Reading an antibody interface on a DUF370 domain-containing protein, one substitution at a time

One arginine gives this site its character. It sits on a helix crowded with charged and polar side chains, and just beyond lies a loop with an isoleucine and a proline to offer. A binder here has to satisfy charge on one side and grease on the other. The target is a DUF370 domain-containing protein from Bacillota, possibly one domain of a longer chain, and the binder is an antibody Fv with a heavy chain (HC) and a light chain (LC). Structures and outcomes alike are computed, read from modelled interfaces and not measured at a bench.

Target: MFIHLSNNESVSEKNIVGIFNLETASMQSDTREFLKQKQKELRTVSLGDDIPEAFVLCDDEYAETVYFTCISAKALAKRGQKAL
Starting design: VH: EVQLVQSGGDLVQPGGSLRLSCAVSGFKFSSYGMTWVRQAPGRGLEWVSLITIRGTPYYADSVKGRFTISRDNSKNTLYLQMNSLRVEDTAVYYCARHDDFLFLTPTMAYWGQGTLVTVSS VL: DIQMTQSPSALSASVGDRVTITCQASQDIRTFLNWYQQKPGKAPKLLIYDATELHTGVPSRFSGGGSGTDFTFTISSLQPEDIATYYCHQDHTLPWTFGQGTKVELK

The two are predicted to dock like this:
Amino acid sequence: MFIHLSNNESVSEKNIVGIFNLETASMQSDTREFLKQKQKELRTVSLGDDIPEAFVLCDDEYAETVYFTCISAKALAKRGQKAL
Amino acid sequence: EVQLVQSGGDLVQPGGSLRLSCAVSGFKFSSYGMTWVRQAPGRGLEWVSLITIRGTPYYADSVKGRFTISRDNSKNTLYLQMNSLRVEDTAVYYCARHDDFLFLTPTMAYWGQGTLVTVSS
Amino acid sequence: DIQMTQSPSALSASVGDRVTITCQASQDIRTFLNWYQQKPGKAPKLLIYDATELHTGVPSRFSGGGSGTDFTFTISSLQPEDIATYYCHQDHTLPWTFGQGTKVELK
Repeated sequence: MFIHLSNNESVSEKNIVGIFNLETASMQSDTREFLKQKQKELRTVSLGDDIPEAFVLCDDEYAETVYFTCISAKALAKRGQKAL
Repeated sequence: EVQLVQSGGDLVQPGGSLRLSCAVSGFKFSSYGMTWVRQAPGRGLEWVSLITIRGTPYYADSVKGRFTISRDNSKNTLYLQMNSLRVEDTAVYYCARHDDFLFLTPTMAYWGQGTLVTVSS
Repeated sequence: DIQMTQSPSALSASVGDRVTITCQASQDIRTFLNWYQQKPGKAPKLLIYDATELHTGVPSRFSGGGSGTDFTFTISSLQPEDIATYYCHQDHTLPWTFGQGTKVELK
């Protein structure tokens, strides 16, 4: 099952580790450090041109990837529920 | 081009109320978090409050329950409502814009000019 | 709350001198430390963020170092316009806190 993170990007639901509200999660220093590290590793993907509302942490067999999306964490969670 | 213009400072008695304003221009206000920092005369800097892009407020313990931070994105204005004022609230109050909302070093490169609040009987 | 302790509280130096200010955090703050300059009657000015990163437009004579609990701020060759009070600031954990300040004066 795939979840759309934008009009042109989707990810397999089984690879989703978490869906996070960017504003509230990034108030934590551990989250800020984690996102900085992923950016240095070139493991971040920015979806859209506007300020993101959420980030989605995906982990497949070989890599972790962080997607910044303008779709809210609540809206993304609803998309996952509709899959099943 | 970024400007933060403050107003609303005054002399008030203990127990009084005052509302500070910080009118901004030169950037998309709705895209940035904002902070209030104060400085008592001859003293150091003290963080007072912040408000996120989505309007979630946070307060220093010394002002919780008495101060309310708010924003009106349609007017490009940040507010600090100060109630139950005490002598120890006497300070210059600065508004400042957060600069890195994505990766949370909330550094403050853009500040208002400061406004003096004096609480004295 | 995380306490930030600056040293010294004041110093006098001559033009051209190297100036070093230290800042100690009461707990590990990794690199979540910033340095601000403030002149009388003016708002603070950001000089250094993330412990070591020079803010845009800040002269290269300013530098920062350290991580964890012990941080340094250095002016490699003091200029007359550097006469100010300097503050460290942690943004690791709310409430965000400042050091008490270091006043730098001409000898």

Numbering runs sequentially along each chain. The arginine is target R32. In the starting model, LC F32 packs against it and the backbone of LC D91 hydrogen-bonds to it. LC R30 and LC D50 form salt bridges with target D30 and K36. The heavy chain covers the other side: HC T52 and R54 meet E23, R54 also pairs with E53, Y58 rests on M27, and S31, F101 and L102 line the loop at I51 and P52. Each step below is judged against the working design, which changes only when a step improves on it.

Problem: The first step combines HC R54G + HC L104I + LC H92S. R54 (CDR-H2) packs on E23, hydrogen-bonds to it through its backbone and forms a salt bridge with E53. L104 (CDR-H3) only grazes S26 and R32. H92 (CDR-L3) hydrogen-bonds to S29 and packs on it. State whether the trio is favourable or unfavourable for binding.
Solution: Unfavourable, by prediction; the working design stays. The model places none of the three new residues reliably, so there are no new contacts to read. Glycine has no side chain to pair with E53, which may contribute, but the three changes cannot be separated.

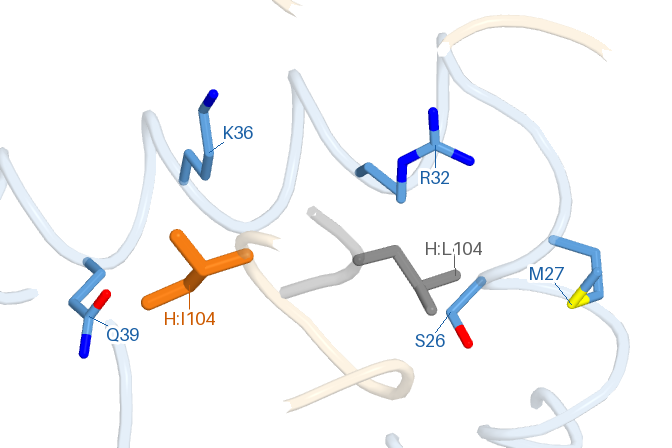
HC L104I laid onto the earlier design's pose, with the old side chain gray, the new one orange, and target S26, M27, R32, K36 and Q39 blue. Here and below, any dashes link polar atoms that lie close in one sampled model; the text follows the consensus of the predictions, so the two can differ.

Problem: HC I53 (CDR-H2) lightly touches E23. So if I introduce I53V, does binding go down?
Solution: No, it is predicted to hold steady, and the working design is unchanged. V53 keeps the same light touch on E23. Valine is only slightly smaller than isoleucine and just as greasy, which probably explains the small effect.

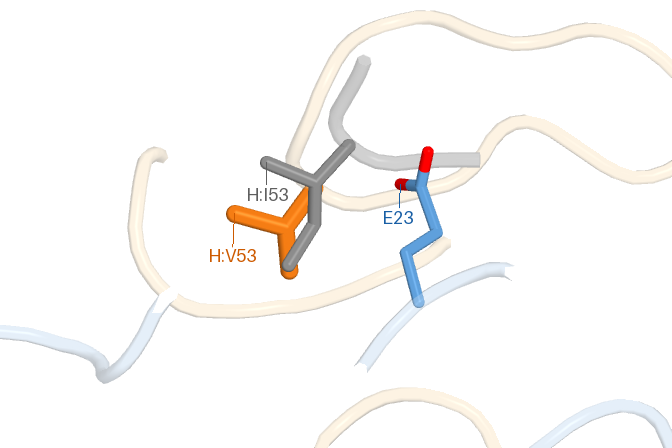
HC I53V beside target E23.

Problem: LC H92, with its hydrogen bond to S29 and its packing there, is now tested alone as H92M. Should I expect a boost in binding?
Solution: No, expect no change, according to the prediction; H92 stays. M92 still packs on S29 but loses the hydrogen bond, as an uncharged, greasy side chain would. Elsewhere HC F101 gains packing on P52, which may offset the loss.

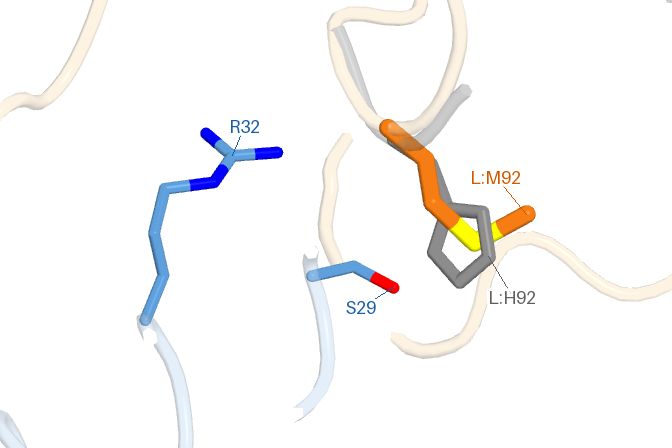
LC H92M beside target S29 and R32.

Problem: This step joins HC S31Y + HC Y58P + LC D91Y. S31 (CDR-H1) packs on I51, Y58 (CDR-H2) packs on M27, and D91 (CDR-L3) reaches R32 through a backbone hydrogen bond. State whether the combination is favourable or unfavourable.
Solution: Unfavourable, as modelled, and none of it is kept. The new residues have no dependable placement, so the contacts cannot say which change does the harm. Proline does lack the aromatic ring that Y58 lays on M27, but that is only one candidate.

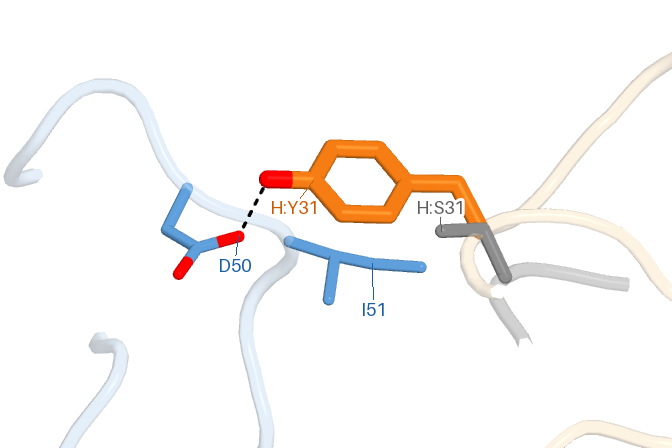
HC S31Y beside target D50 and I51.

Problem: HC T105 (CDR-H3) and LC T31 (CDR-L1) both make slight contact with K36. So if I introduce HC T105S + LC T31S, does binding drop?
Solution: No, the computed binding holds steady, and the working design stays as it is. S105 now brushes R32 instead, while LC S31 has no lasting contact with the target. Both swaps exchange one small polar residue for another where little was at stake, which likely explains the result.

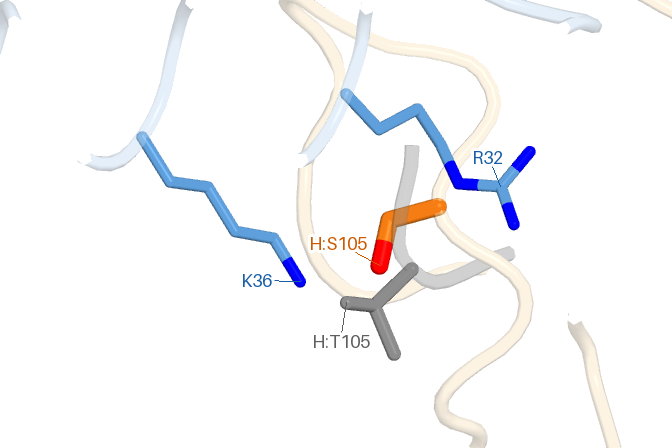
HC T105S beside target R32 and K36.

Problem: HC P106 sits late in CDR-H3 with no lasting contact to the target. Should I expect P106F to boost binding?
Solution: Yes, a boost is predicted, and P106F joins the working design. F106 packs on M27 and R32. Around it, HC F103 gains packing on L22, HC L104 on K36 and LC R30 on E33. The likely reason is size: a broad aromatic ring offers M27 and R32 a surface that proline did not.

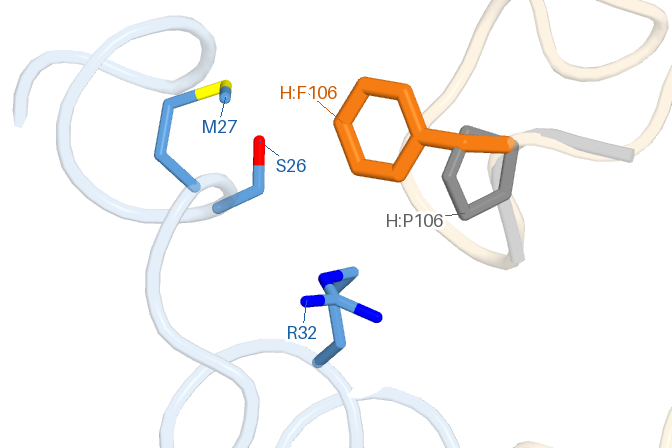
HC P106F beside target S26, M27 and R32.

Problem: Next comes HC T52R + L102Y + L104W. T52 hydrogen-bonds to E23 and packs on it, L102 packs on P52, and L104 packs on K36. State whether this is favourable or unfavourable for binding.
Solution: Neither; the prediction is neutral, and all three are set aside. R52 packs on E23 and M27, and its side chain hydrogen-bonds to the backbone of E23 and to S26. Y102 packs on Q39, W104 packs on R32 and L35, and HC T56 gains a hydrogen bond to E23. The contacts do not explain why these additions bring no gain.

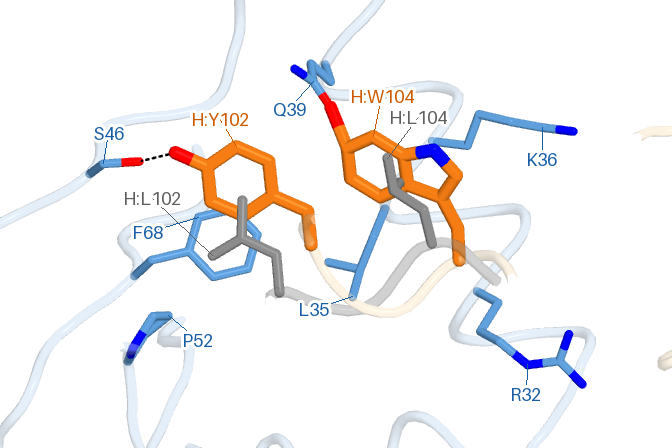
HC L104W and L102Y beside target R32, L35, K36, Q39, S46, P52 and F68.

Problem: The pair L102Y + L104W returns with a different partner, HC F103T, while T52 stays. L102 packs on P52, F103 on L22 and L104 on K36. So if I introduce all three, does binding go down?
Solution: No, it goes up, and by a large predicted margin; all three enter the working design. W104 now packs on L22, S26, R32, L35, K36, Q39 and F68 and hydrogen-bonds to Q39. Y102 packs on P52 and F68, hydrogen-bonds to S46, and reaches Q39 through its backbone. T103 merely skims K36. HC F101 takes up packing on L22, though LC F32 loses its packing on E33. Tryptophan's large aromatic surface probably matters, but the credit belongs to the trio.

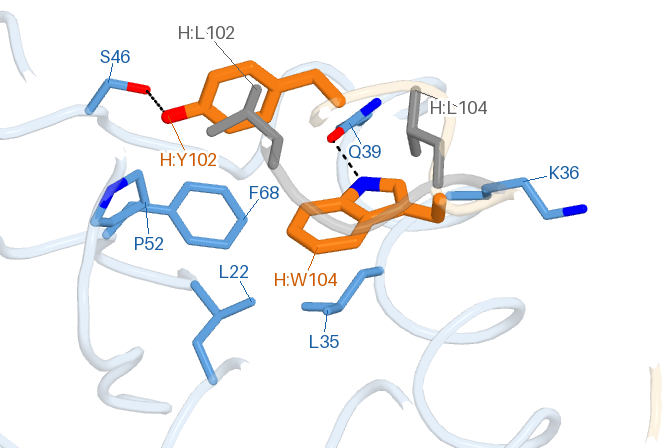
HC L104W and L102Y beside target L22, L35, K36, Q39, S46, P52 and F68.

Problem: HC Y58 packs on M27, while HC D99 (CDR-H3) has no lasting contact with the target. Should I expect Y58H + D99N to boost binding?
Solution: Yes, a boost is predicted, and both substitutions are carried forward. Yet H58 still packs on M27 and N99 still touches nothing steadily. The gains lie in the light chain, where R30 packs on D30, F32 on E33 and D50 on K36; the backbone hydrogen bond from HC I53 to E23 is lost. The contacts at the two changed positions do not explain the improvement, and neither change can claim it alone.

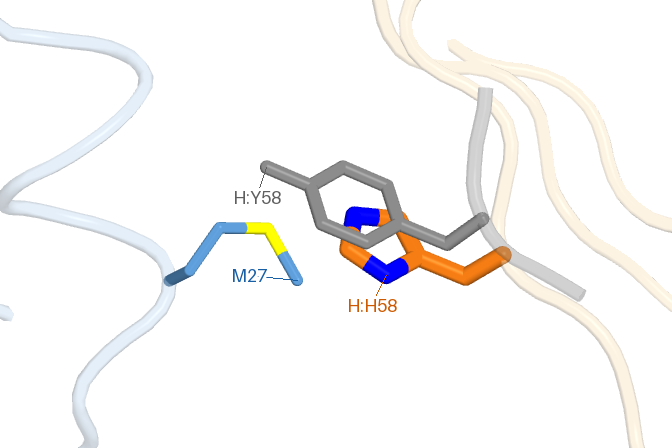
HC Y58H beside target M27.

Problem: HC F101 (CDR-H3) packs on L22, I51 and P52. LC R30 (CDR-L1) forms salt bridges with D30 and E33, packs on both and hydrogen-bonds to S29. State whether HC F101S + LC R30K is favourable or unfavourable.
Solution: Unfavourable, with a large predicted loss; neither is kept. S101 has no lasting contact. K30 keeps both salt bridges and its packing on E33, but not the hydrogen bond to S29. HC Y102 and W104 also lose their hydrogen bonds to Q39, and Y102 its packing on F68. Small, polar serine cannot replace a greasy ring, so F101S is the likelier culprit, though the pair is not separated here.

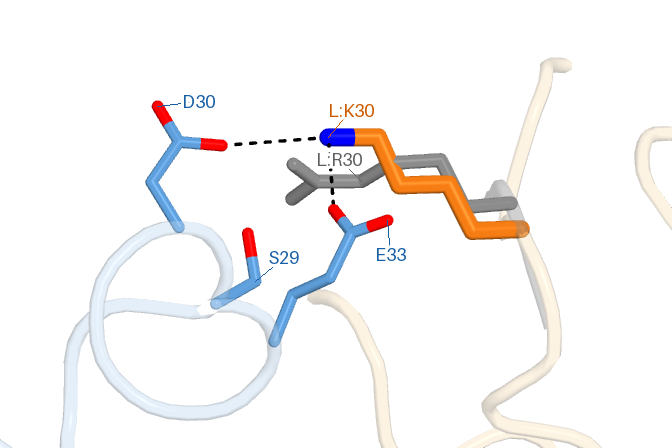
LC R30K beside target S29, D30 and E33.

Problem: HC S30 (CDR-H1) has no lasting contact, and HC T52 hydrogen-bonds to E23 and packs on it. So if I introduce S30N + T52R, does binding go down?
Solution: No, it is expected to hold steady, and the working design stays. N30 remains without steady contact. R52 packs on E23 and M27, and its side chain hydrogen-bonds to E23's backbone and to S26. Against that, LC R30, F32 and D50 lose packing on D30, E33 and K36, so gains and losses may cancel.

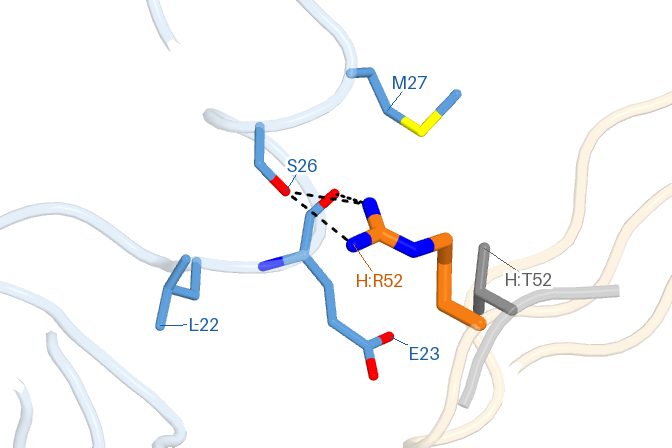
HC T52R beside target L22, E23, S26 and M27.

Problem: HC G55 (CDR-H2) touches nothing steadily. HC F101 packs on L22, I51 and P52. LC H92 packs on S29, hydrogen-bonds to it, and makes a backbone hydrogen bond to R32. Should I expect HC G55Y + HC F101L + LC H92N to boost binding?
Solution: No, expect no change, by prediction; the working design is kept. Y55 finds no steady contact. L101 keeps I51 and P52 but gives up L22. N92 keeps both hydrogen bonds and loses the packing. Leucine is still greasy, which probably lets it hold the loop.

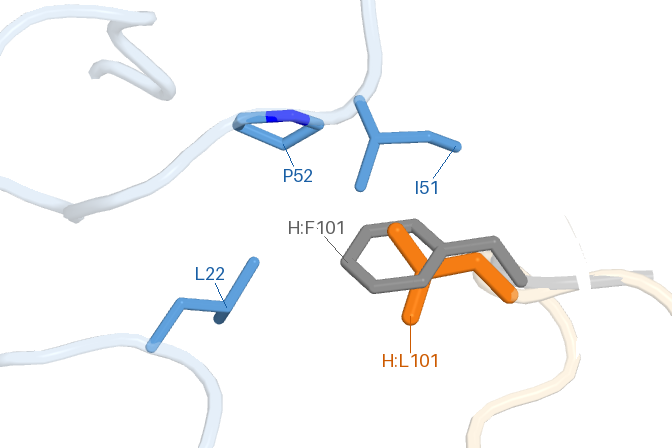
HC F101L beside target L22, I51 and P52.

Problem: HC Y102 packs on Q39, P52 and F68, with a backbone hydrogen bond to Q39. LC F32 (CDR-L1) packs on S29, R32 and E33. State whether HC Y102T + LC F32R is favourable or unfavourable.
Solution: Unfavourable, as computed, and the working design stays. T102 just grazes Q39. The new LC arginine hydrogen-bonds to S29 and packs on E33, but it lies close to target R32. Two positive charges repel, a plausible part of the loss alongside the missing tyrosine ring; the pair leaves their shares open.

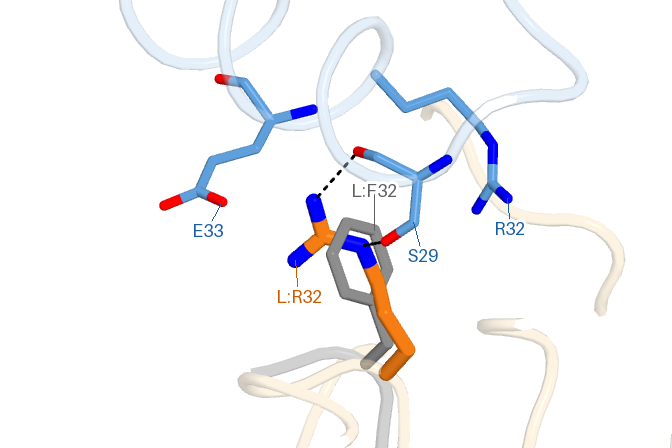
LC F32R beside target S29, R32 and E33.

Problem: HC T52R now stands alone, replacing a threonine that hydrogen-bonds to E23 and packs on it. So if I introduce it, does binding drop?
Solution: No, the prediction holds steady, and T52 remains. R52 packs on E23 and M27, with side-chain hydrogen bonds to E23's backbone and to S26. HC I53 regains a backbone hydrogen bond to E23, and LC W96 packs on M27. The contacts do not show why this richer set earns nothing.

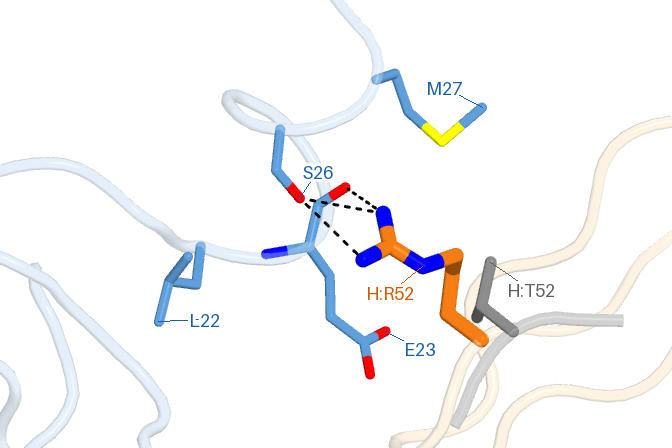
HC T52R beside target L22, E23, S26 and M27.

Problem: HC W104 packs on L22, S26, R32, L35, K36, Q39 and F68 and hydrogen-bonds to Q39. Should I expect W104V to boost binding?
Solution: No, expect a decline, and a large one by prediction; W104 stays. V104 packs on R32 alone and adds a backbone hydrogen bond to it. Valine is far too small to cover what tryptophan covers, the likely reason for the loss, and here no other substitution shares the blame.

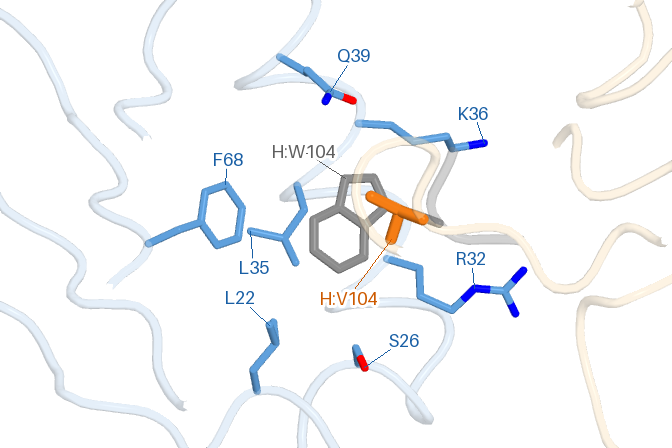
HC W104V beside target L22, S26, R32, L35, K36, Q39 and F68.

The best design overall is therefore the one carrying HC Y58H, D99N, L102Y, F103T, L104W and P106F, predicted to be far better than the starting design.

Final design: VH: EVQLVQSGGDLVQPGGSLRLSCAVSGFKFSSYGMTWVRQAPGRGLEWVSLITIRGTPHYADSVKGRFTISRDNSKNTLYLQMNSLRVEDTAVYYCARHNDFYTWTFTMAYWGQGTLVTVSS VL: DIQMTQSPSALSASVGDRVTITCQASQDIRTFLNWYQQKPGKAPKLLIYDATELHTGVPSRFSGGGSGTDFTFTISSLQPEDIATYYCHQDHTLPWTFGQGTKVELK

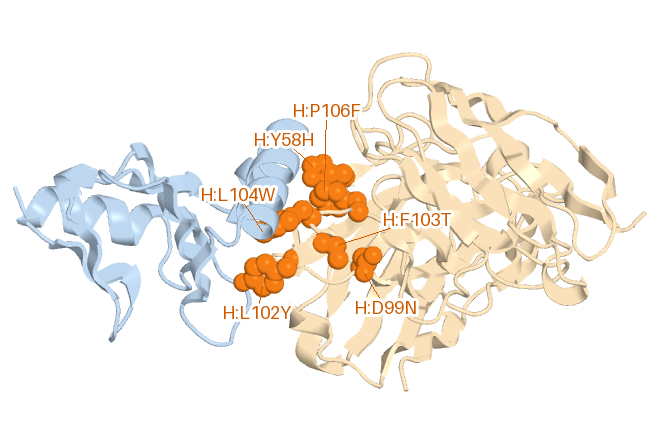
The whole final complex, with the target pale blue, the binder pale orange, and the side chains that differ from the start shown as orange spheres.

What does this target want from a binder? The predictions favor a large aromatic at HC 104 above all, where tryptophan spans the helix from L22 to Q39 and reaches F68; shrinking it to valine is costly on its own. They favor phenylalanine at HC 106, against M27 and R32. At HC 101 a greasy side chain suits L22, I51 and P52: leucine appears tolerable, while serine appears in a pair that fares far worse. Tyrosine at HC 102 looks useful beside P52 and F68, though it is never tested alone, and its success with W104 comes only when F103T is present.

On the light chain, a positive charge at 30 fits D30 and E33, and the acid at 50 fits K36, though that acid is never varied. An uncharged aromatic at 32 looks safer than an arginine facing target R32. LC 92 is forgiving: methionine alone is neutral. So is HC 52, where threonine and arginine look equal. HC R54 is best left in place, since its only replacement, glycine, appears in a losing trio.

Avoid small side chains where the heavy chain covers grease, and avoid positive charge next to R32. And do not count contacts as profit: T52R adds several and is predicted to gain nothing.